# Fitting a nanobody to a ChrR-like cupin

How can a binder grip a surface that mixes oily leucines, charged side chains and exposed backbone? Covering the leucines is generally favorable, but every polar group that loses its water needs a new partner. This site on a ChrR-like cupin domain-containing protein from Pseudomonadota poses that problem across a helical segment, strands and neighboring loops.

Target sequence: MSLHPITATPERMPWIPGSQALGELSLFQGKETVHFKVLSDRRSEGGGMAQIVRFSPPPGMLIKIVANARSEEHIYILSGGHCDKSGRQRLFPGDYLLHPKGLAHGAFLAIETTVFQVYSGEPDELLDFQMIAANG

Starting nanobody: EVQLVESGGGVVQPGGSLRLSCAASGFTSLSSPAYWYRQAAGIERELIASIMLTGITDYVDSVKGRFTISRDNSENTMYLQMNSLRAEDTGLYYCATFYKKNGKATKVWGQGTLVTVSS

Computed backbone of the complex, before any changes:
Amino acid sequence: MSLHPITATPERMPWIPGSQALGELSLFQGKETVHFKVLSDRRSEGGGMAQIVRFSPPPGMLIKIVANARSEEHIYILSGGHCDKSGRQRLFPGDYLLHPKGLAHGAFLAIETTVFQVYSGEPDELLDFQMIAANG
Amino acid sequence: EVQLVESGGGVVQPGGSLRLSCAASGFTSLSSPAYWYRQAAGIERELIASIMLTGITDYVDSVKGRFTISRDNSENTMYLQMNSLRAEDTGLYYCATFYKKNGKATKVWGQGTLVTVSS
């Protein structure tokens, strides 16, 4: 095994549609609600992974995610921000969020949100992924 | 009605192998990620393997290199090949996936198949 620095230029990378991984789970009326760019993935070598994720809630809808952290999950908000279940924004660009290993957690997104996301090992166990009506 | 049914469990010696199958019925096609979970006595279910539609897989550290998850969408079947089995692998094994109907996603579980690793 040789070790090398890994670099990536996200602005030059294409967005990968979330449906390639999640299938129809991440679609709403045939439209993509998640896109990602994998910056690094060292899980086969005992490391973690890093990605840019863009959530695109459909108009009038929230994206709801419930997951269990299987490794330390670091999230830095590049644009947009997570909201509460009423749709009120609670996290903003420049904010940082950590989910420790073993933590069950939920997230809501009412606006287009892009995050930098790092897992120290395995990604989350997905428990729920829905599009729900805003203010519903 | 959608259903997942596991099979292939049984009693095996340490170092042995088993292949678990998970047959899906009532699905038009498997179009969501697939999962295998394990539950040892007195412990909560643990996600041990997952496979995305792209074929990308994830494993918990305790099974890496020994277990392989796979899927055959033409037969609506998921598999877990378990090699080099150890006593701590004893437990009830469940498959799971998401089923989307009328815009609502639901996690669907099988009933489980028992694997006992004993000398």

Numbering runs sequentially along each chain and follows no antibody scheme. All structures and outcomes here are computed, not measured.

At the start, the binder's CDR1 and CDR2 loops meet the target's helical segment between Q20 and E24. In CDR3, binder F98 spans target L25 and the L126–D128 strand, while binder K100 reaches the backbone at the end of the helix. Binder Y37 and L47, in the framework, lie against target E125. Each candidate is built on the baseline, the best design so far, and compared with it.

## Candidate 1: K100D

K100D, in CDR3, is predicted to be strongly harmful. The lysine rests against target E24 and hydrogen-bonds to the backbone of E24, L25 and L27. Aspartate is shorter, negative and unable to donate such bonds, which may be why the candidate cannot be placed reliably on the target.

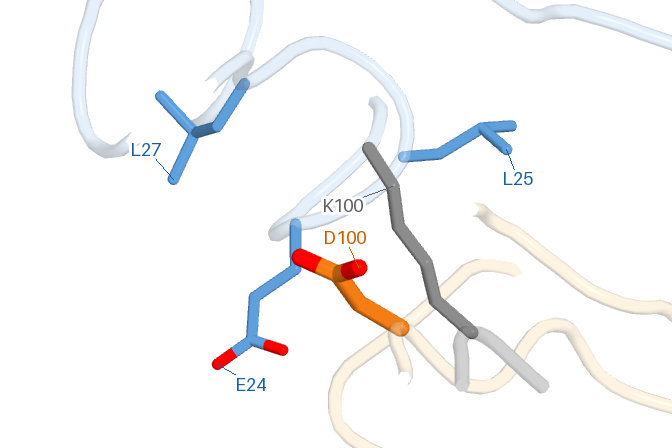
K100D beside target E24, L25 and L27, with the old side chain gray, the new one orange and target residues blue. The close-ups each come from a single predicted structure, whose polar contacts are dashed; a bond that most other predictions lack is treated as absent in the text.

## Candidate 2: S32I and D58F

Together, S32I in CDR1 and D58F in CDR2 are predicted to be very harmful. Binder S32 only grazes target L22, whereas binder D58 forms salt bridges with target R43 and R70. No dependable complex emerges. Lost charge pairing or crowding by isoleucine could be responsible.

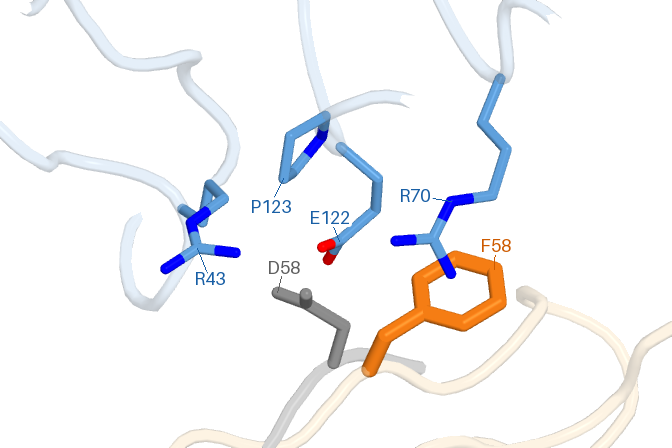
D58F with target R43, R70, E122 and P123.

## Candidate 3: I56M and A105V

Pairing I56M in CDR2 with A105V in CDR3 is predicted to be helpful, and both enter the baseline. Valine keeps alanine's backbone hydrogen bond to target Q130 and adds packing against F129. Methionine makes no consistent contact where isoleucine brushed target R43. The added nonpolar contact plausibly outweighs the loss of hydrogen bonds from binder K64 and K100 to target R43 and L25, respectively, though this candidate alone cannot separate the changes.

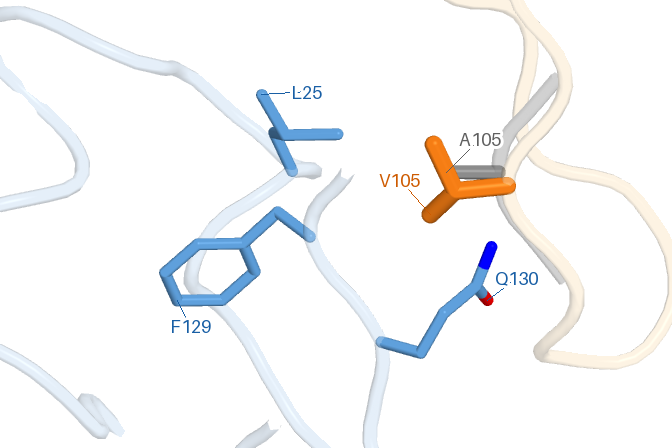
A105V with target L25, F129 and Q130.

## Candidate 4: S32A and G103N

S32A in CDR1 and G103N in CDR3 are jointly predicted to be helpful and are carried forward. Glycine hardly reached target Q130, but asparagine lies against target F28 and hydrogen-bonds to the M131 backbone. Binder A32 only skims target L22 and L25, and binder K100 regains its bond to L25. The wider reach of CDR3 is a reasonable explanation, although alanine may contribute.

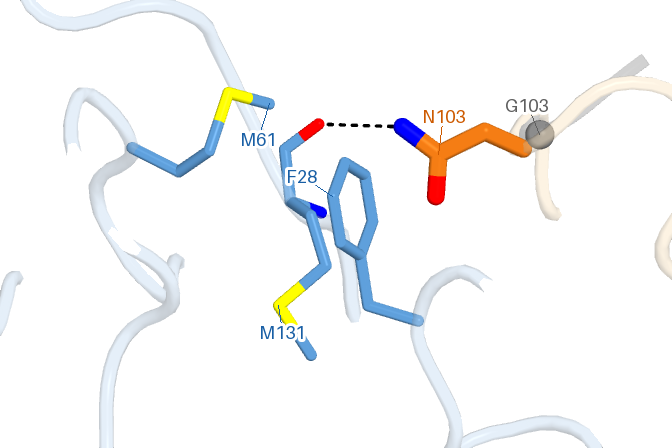
G103N with target F28, M61 and M131.

## Candidate 5: A32S and P33V

The CDR1 changes A32S and P33V are predicted to be strongly harmful in combination. Both new residues contact target L22, as proline did. Yet despite new polar contacts elsewhere, binder S31 loses its backbone hydrogen bond and packing with target E24, and binder K100 loses its bond to target L25. Proline restricts backbone rotation, so its removal may let the loop shift.

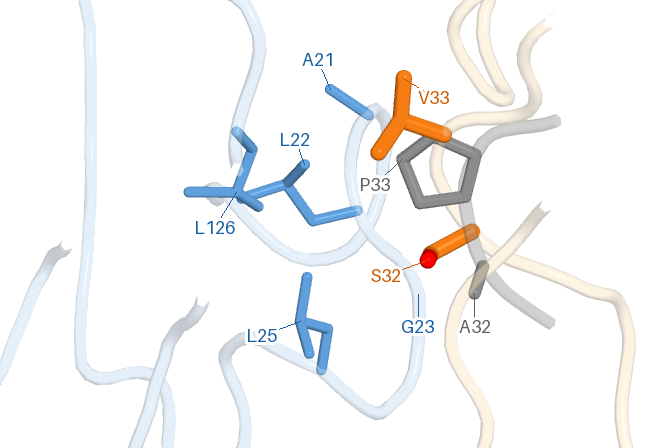
P33V and A32S with target A21, L22, G23, L25 and L126.

## Candidate 6: F98Y

F98Y adds a hydroxyl in CDR3 and is predicted to be very harmful. Phenylalanine sits against target L25, L126 and L127. Tyrosine keeps the L25 packing but trades the rest for a hydrogen bond to the L126 backbone, while binder K100, N103 and V105 also lose contacts. Accommodating the hydroxyl probably displaces the ring and disturbs the loop.

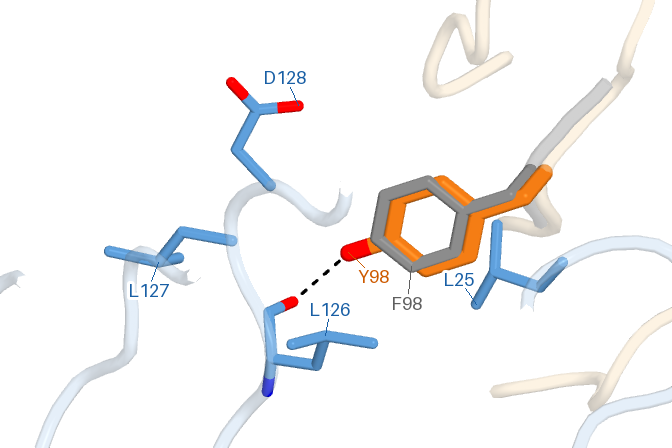
F98Y with target L25, L126, L127 and D128.

## Candidate 7: S31A and F98H

Combining S31A in CDR1 with F98H in CDR3 is predicted to be highly harmful. Alanine preserves the backbone hydrogen bond with target E24 but not the packing. Histidine holds target L25 and lets go of L126 and L127. A smaller, more polar ring seems ill suited to these leucines, though either change could contribute.

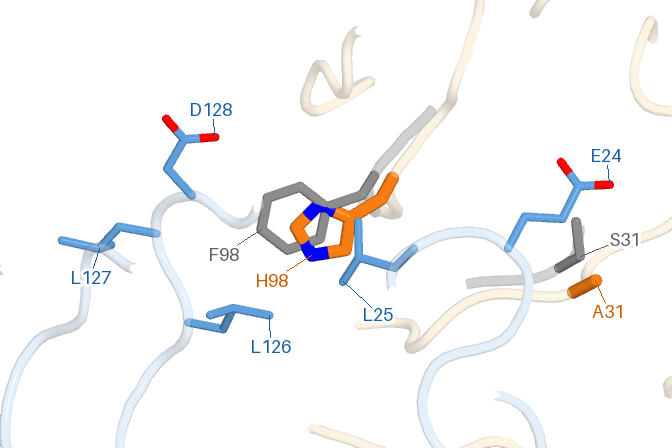
S31A and F98H with target E24, L25, L126, L127 and D128.

## Candidate 8: Y35R

For Y35R in CDR1, the predicted effect is strongly harmful. Tyrosine scarcely meets target L126, while arginine lies against it and bonds to its backbone. However, binder F98 loses its own L126 contact, and binder K100 and N103 lose bonds to target L25 and M131. Arginine appears to gain its place at the expense of CDR3.

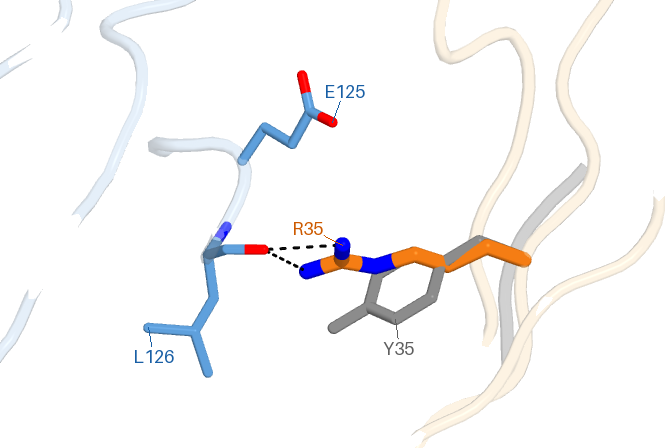
Y35R with target E125 and L126.

## Candidate 9: P33I and L53N

P33I in CDR1 with L53N in CDR2 is predicted to be very harmful. In the baseline, proline contacts target L22, while leucine covers target A21 and G23 and pairs backbone to backbone with A21. Both changes could loosen the fit around the helix, but the modelled complex is too uncertain to show how.

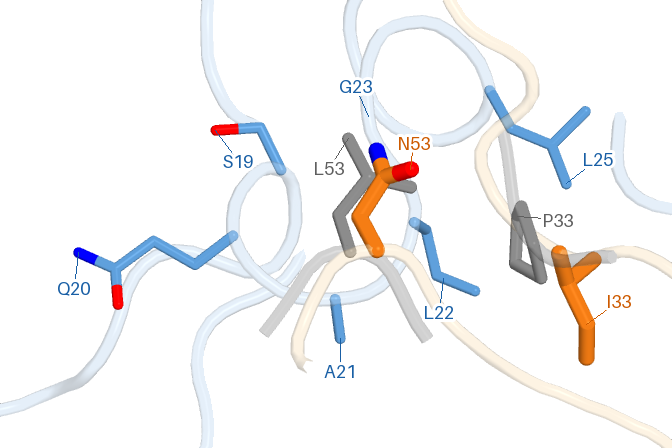
L53N and P33I with target S19 through G23 and L25.

## Candidate 10: V105L

Lengthening a CDR3 side chain through V105L is predicted to be strongly harmful. Valine packs against target F129 and Q130, with a backbone hydrogen bond to Q130. Leucine gives these up for target L25 and D128, and binder K107 loses its bond to target L126. Both side chains are nonpolar, so shape is the likely difference.

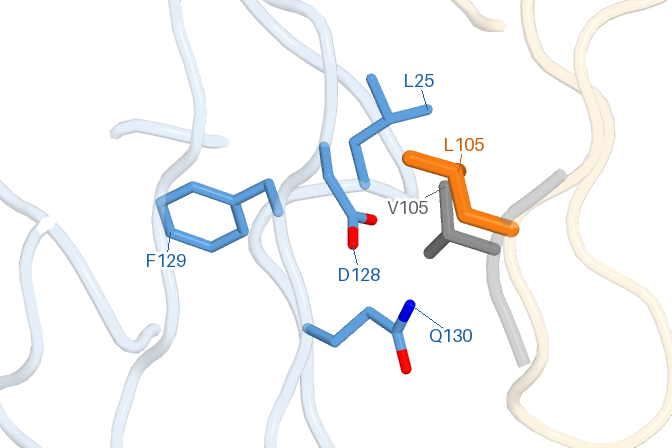
V105L with target L25, D128, F129 and Q130.

## Candidate 11: K100W

K100W in CDR3 is predicted to be highly harmful, and no trustworthy binding arrangement results. Lysine's compact ammonium group can reach the backbone of target E24, L25 and L27 at once. A bulky, neutral indole presumably cannot reproduce that geometry.

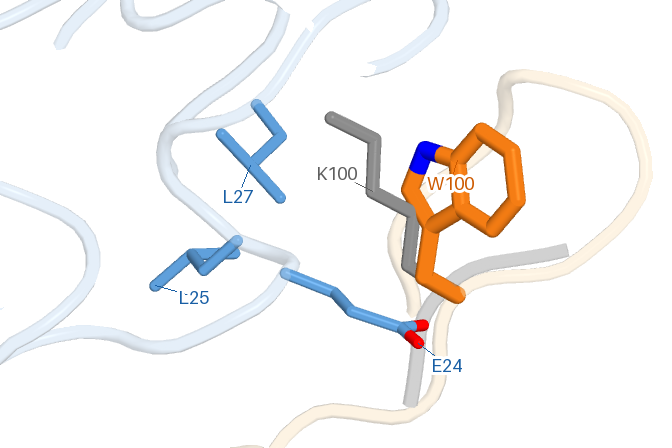
K100W with target E24, L25 and L27.

## Candidate 12: D58F and V105A

D58F in CDR2 plus V105A in CDR3 is predicted to be harmful. Phenylalanine contacts target R70 and E122, removing a like-charge approach to E122 but also the R70 salt bridge. Alanine retains the backbone bond to target Q130 without valine's packing, and binder N103 loses its bond to target M131. The cost could come from either site.

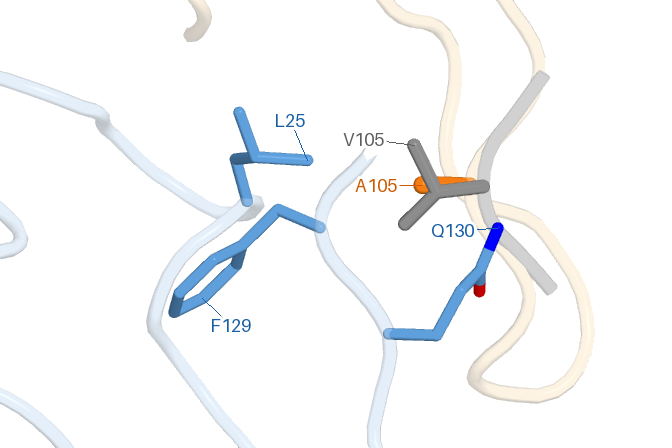
V105A with target L25, F129 and Q130.

## Candidate 13: T54S and K100E

The pair T54S in CDR2 and K100E in CDR3 is predicted to be very harmful, leaving the binder's placement unresolved. Serine could in principle keep threonine's backbone bond with target Q20. Glutamate would bring negative charge toward target E24 and the backbone oxygens that lysine engaged. That makes K100E the likelier cause, consistent with K100D, although T54S is not tested alone.

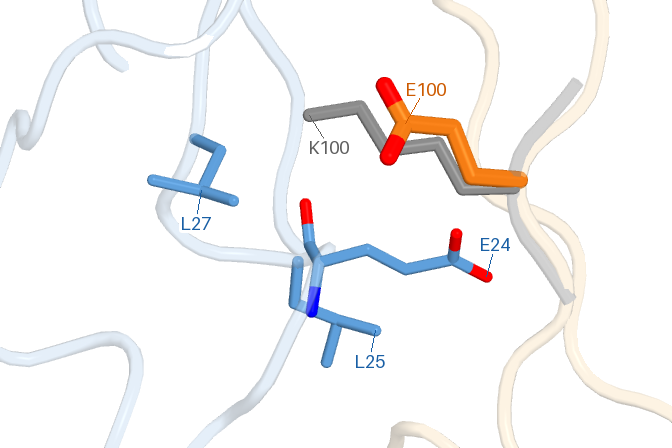
K100E, laid onto the earlier design's pose, with target E24, L25 and L27.

## Candidate 14: M56I

Restoring isoleucine in CDR2 through M56I is predicted to be harmless, with essentially no change, and the baseline keeps methionine. Either residue merely brushes target R43. This reversal suggests that A105V supplied the benefit in candidate 3.

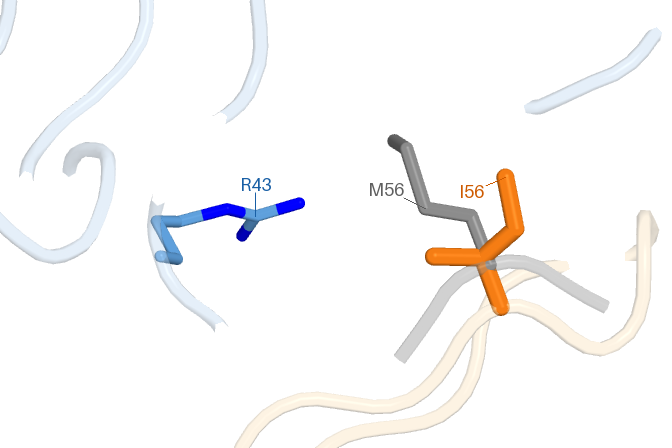
M56I with target R43.

## Candidate 15: F98S and K100R

Making F98S and K100R together in CDR3 is predicted to be strongly harmful and yields no convincing complex. Serine is probably too small and polar to cover target L25, L126 and L127. Arginine keeps the positive charge near target E24 but arranges its hydrogen-bond donors differently. Whether it would be tolerated alone remains open.

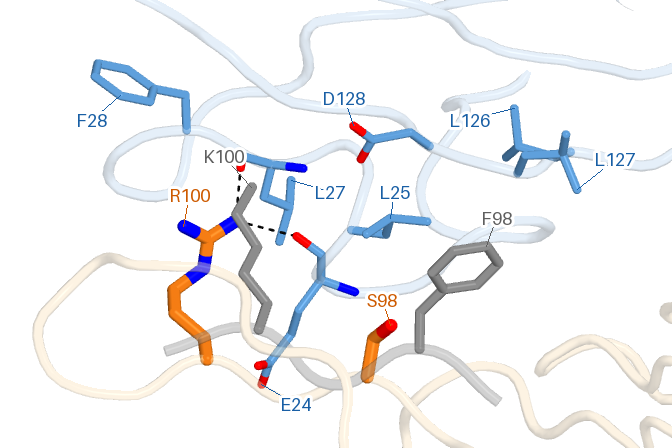
K100R and F98S with target E24, L25, L27, F28 and L126 through D128.

## Candidate 16: V105P

V105P in CDR3 is predicted to be harmful. Proline contacts target L25 and Q130 but loses valine's F129 packing and backbone bond to Q130. Nearby, binder N103 lets go of target F28 and M131. Proline's constrained ring and missing amide hydrogen may both interfere with lying alongside this strand.

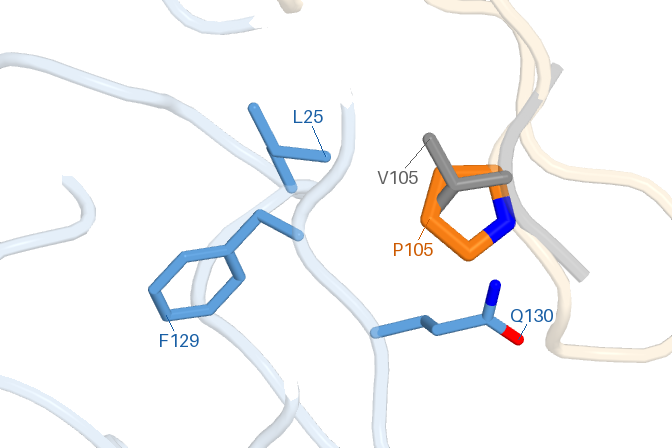
V105P with target L25, F129 and Q130.

## Candidate 17: T54N

T54N in CDR2 is predicted to be helpful and joins the baseline. Asparagine preserves threonine's packing and backbone hydrogen bond with target Q20, and also reaches A21. No new hydrogen bond appears, so a closer fit against the helix is the likely gain.

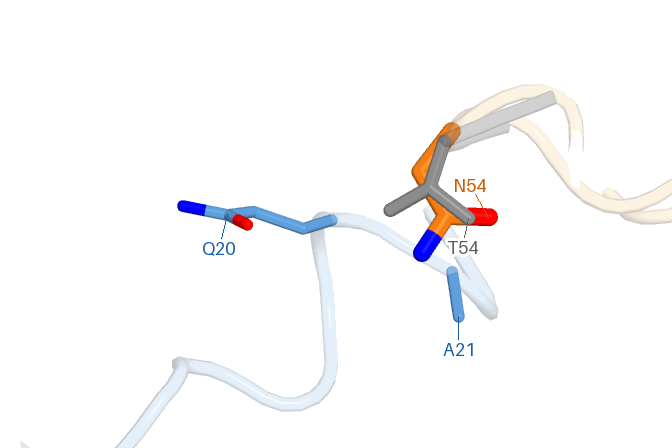
T54N with target Q20 and A21.

## Candidate 18: N54I and D58Y

Within CDR2, N54I and D58Y are together predicted to be harmful, so neither is kept. Isoleucine holds target Q20 but loses A21. Tyrosine rests against target E122 and forfeits the R70 salt bridge, while binder K107 loses its bond to target L126. Any of these losses could matter.

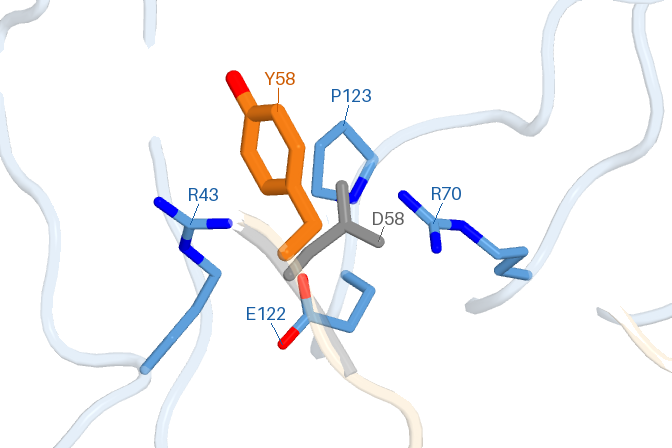
D58Y with target R43, R70, E122 and P123.

## What this target wants from a binder

The best design overall is candidate 17, which carries S32A, T54N, I56M, G103N and A105V. It is predicted to bind far better than the starting nanobody, with a confidently modelled interface.

Final sequence: EVQLVESGGGVVQPGGSLRLSCAASGFTSLSAPAYWYRQAAGIERELIASIMLNGMTDYVDSVKGRFTISRDNSENTMYLQMNSLRAEDTGLYYCATFYKKNNKVTKVWGQGTLVTVSS

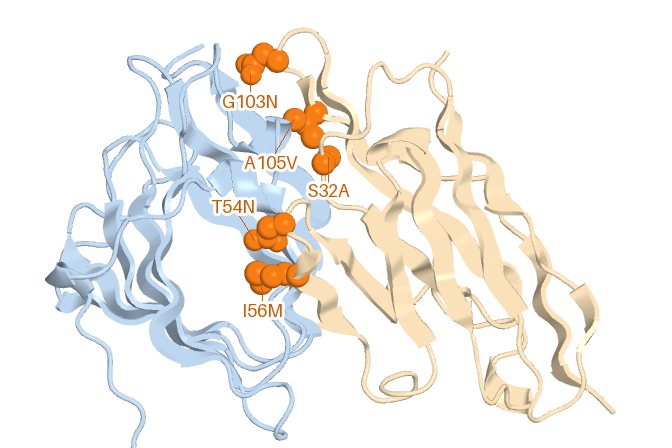
The final complex, with the target pale blue, the binder pale orange and side chains that differ from the start as orange spheres.

The predictions favor a CDR3 that links the target's helical segment to its E125–M131 strand. That means phenylalanine at binder position 98 for the target's leucines, and lysine at 100 for the backbone of target E24, L25 and L27. Compact, branched valine at binder 105 fits target F129 and Q130, while asparagine at binder 103, tested only alongside S32A, reaches target F28 and M131.

Along the helix, the favored design keeps backbone hydrogen bonds from binder S31, L53 and N54, with proline at 33. It also retains binder D58 opposite target R70. The evidence for binder positions 31, 33, 53 and 58 comes only from paired changes, while position 56 accepts either methionine or isoleucine.

The predictions argue against acidic or bulky aromatic residues at binder 100, more polar side chains at 98, leucine or proline at 105, and arginine at 35. At this site, added contacts tend to be favored when they leave the existing packing and most of the backbone hydrogen bonds in place.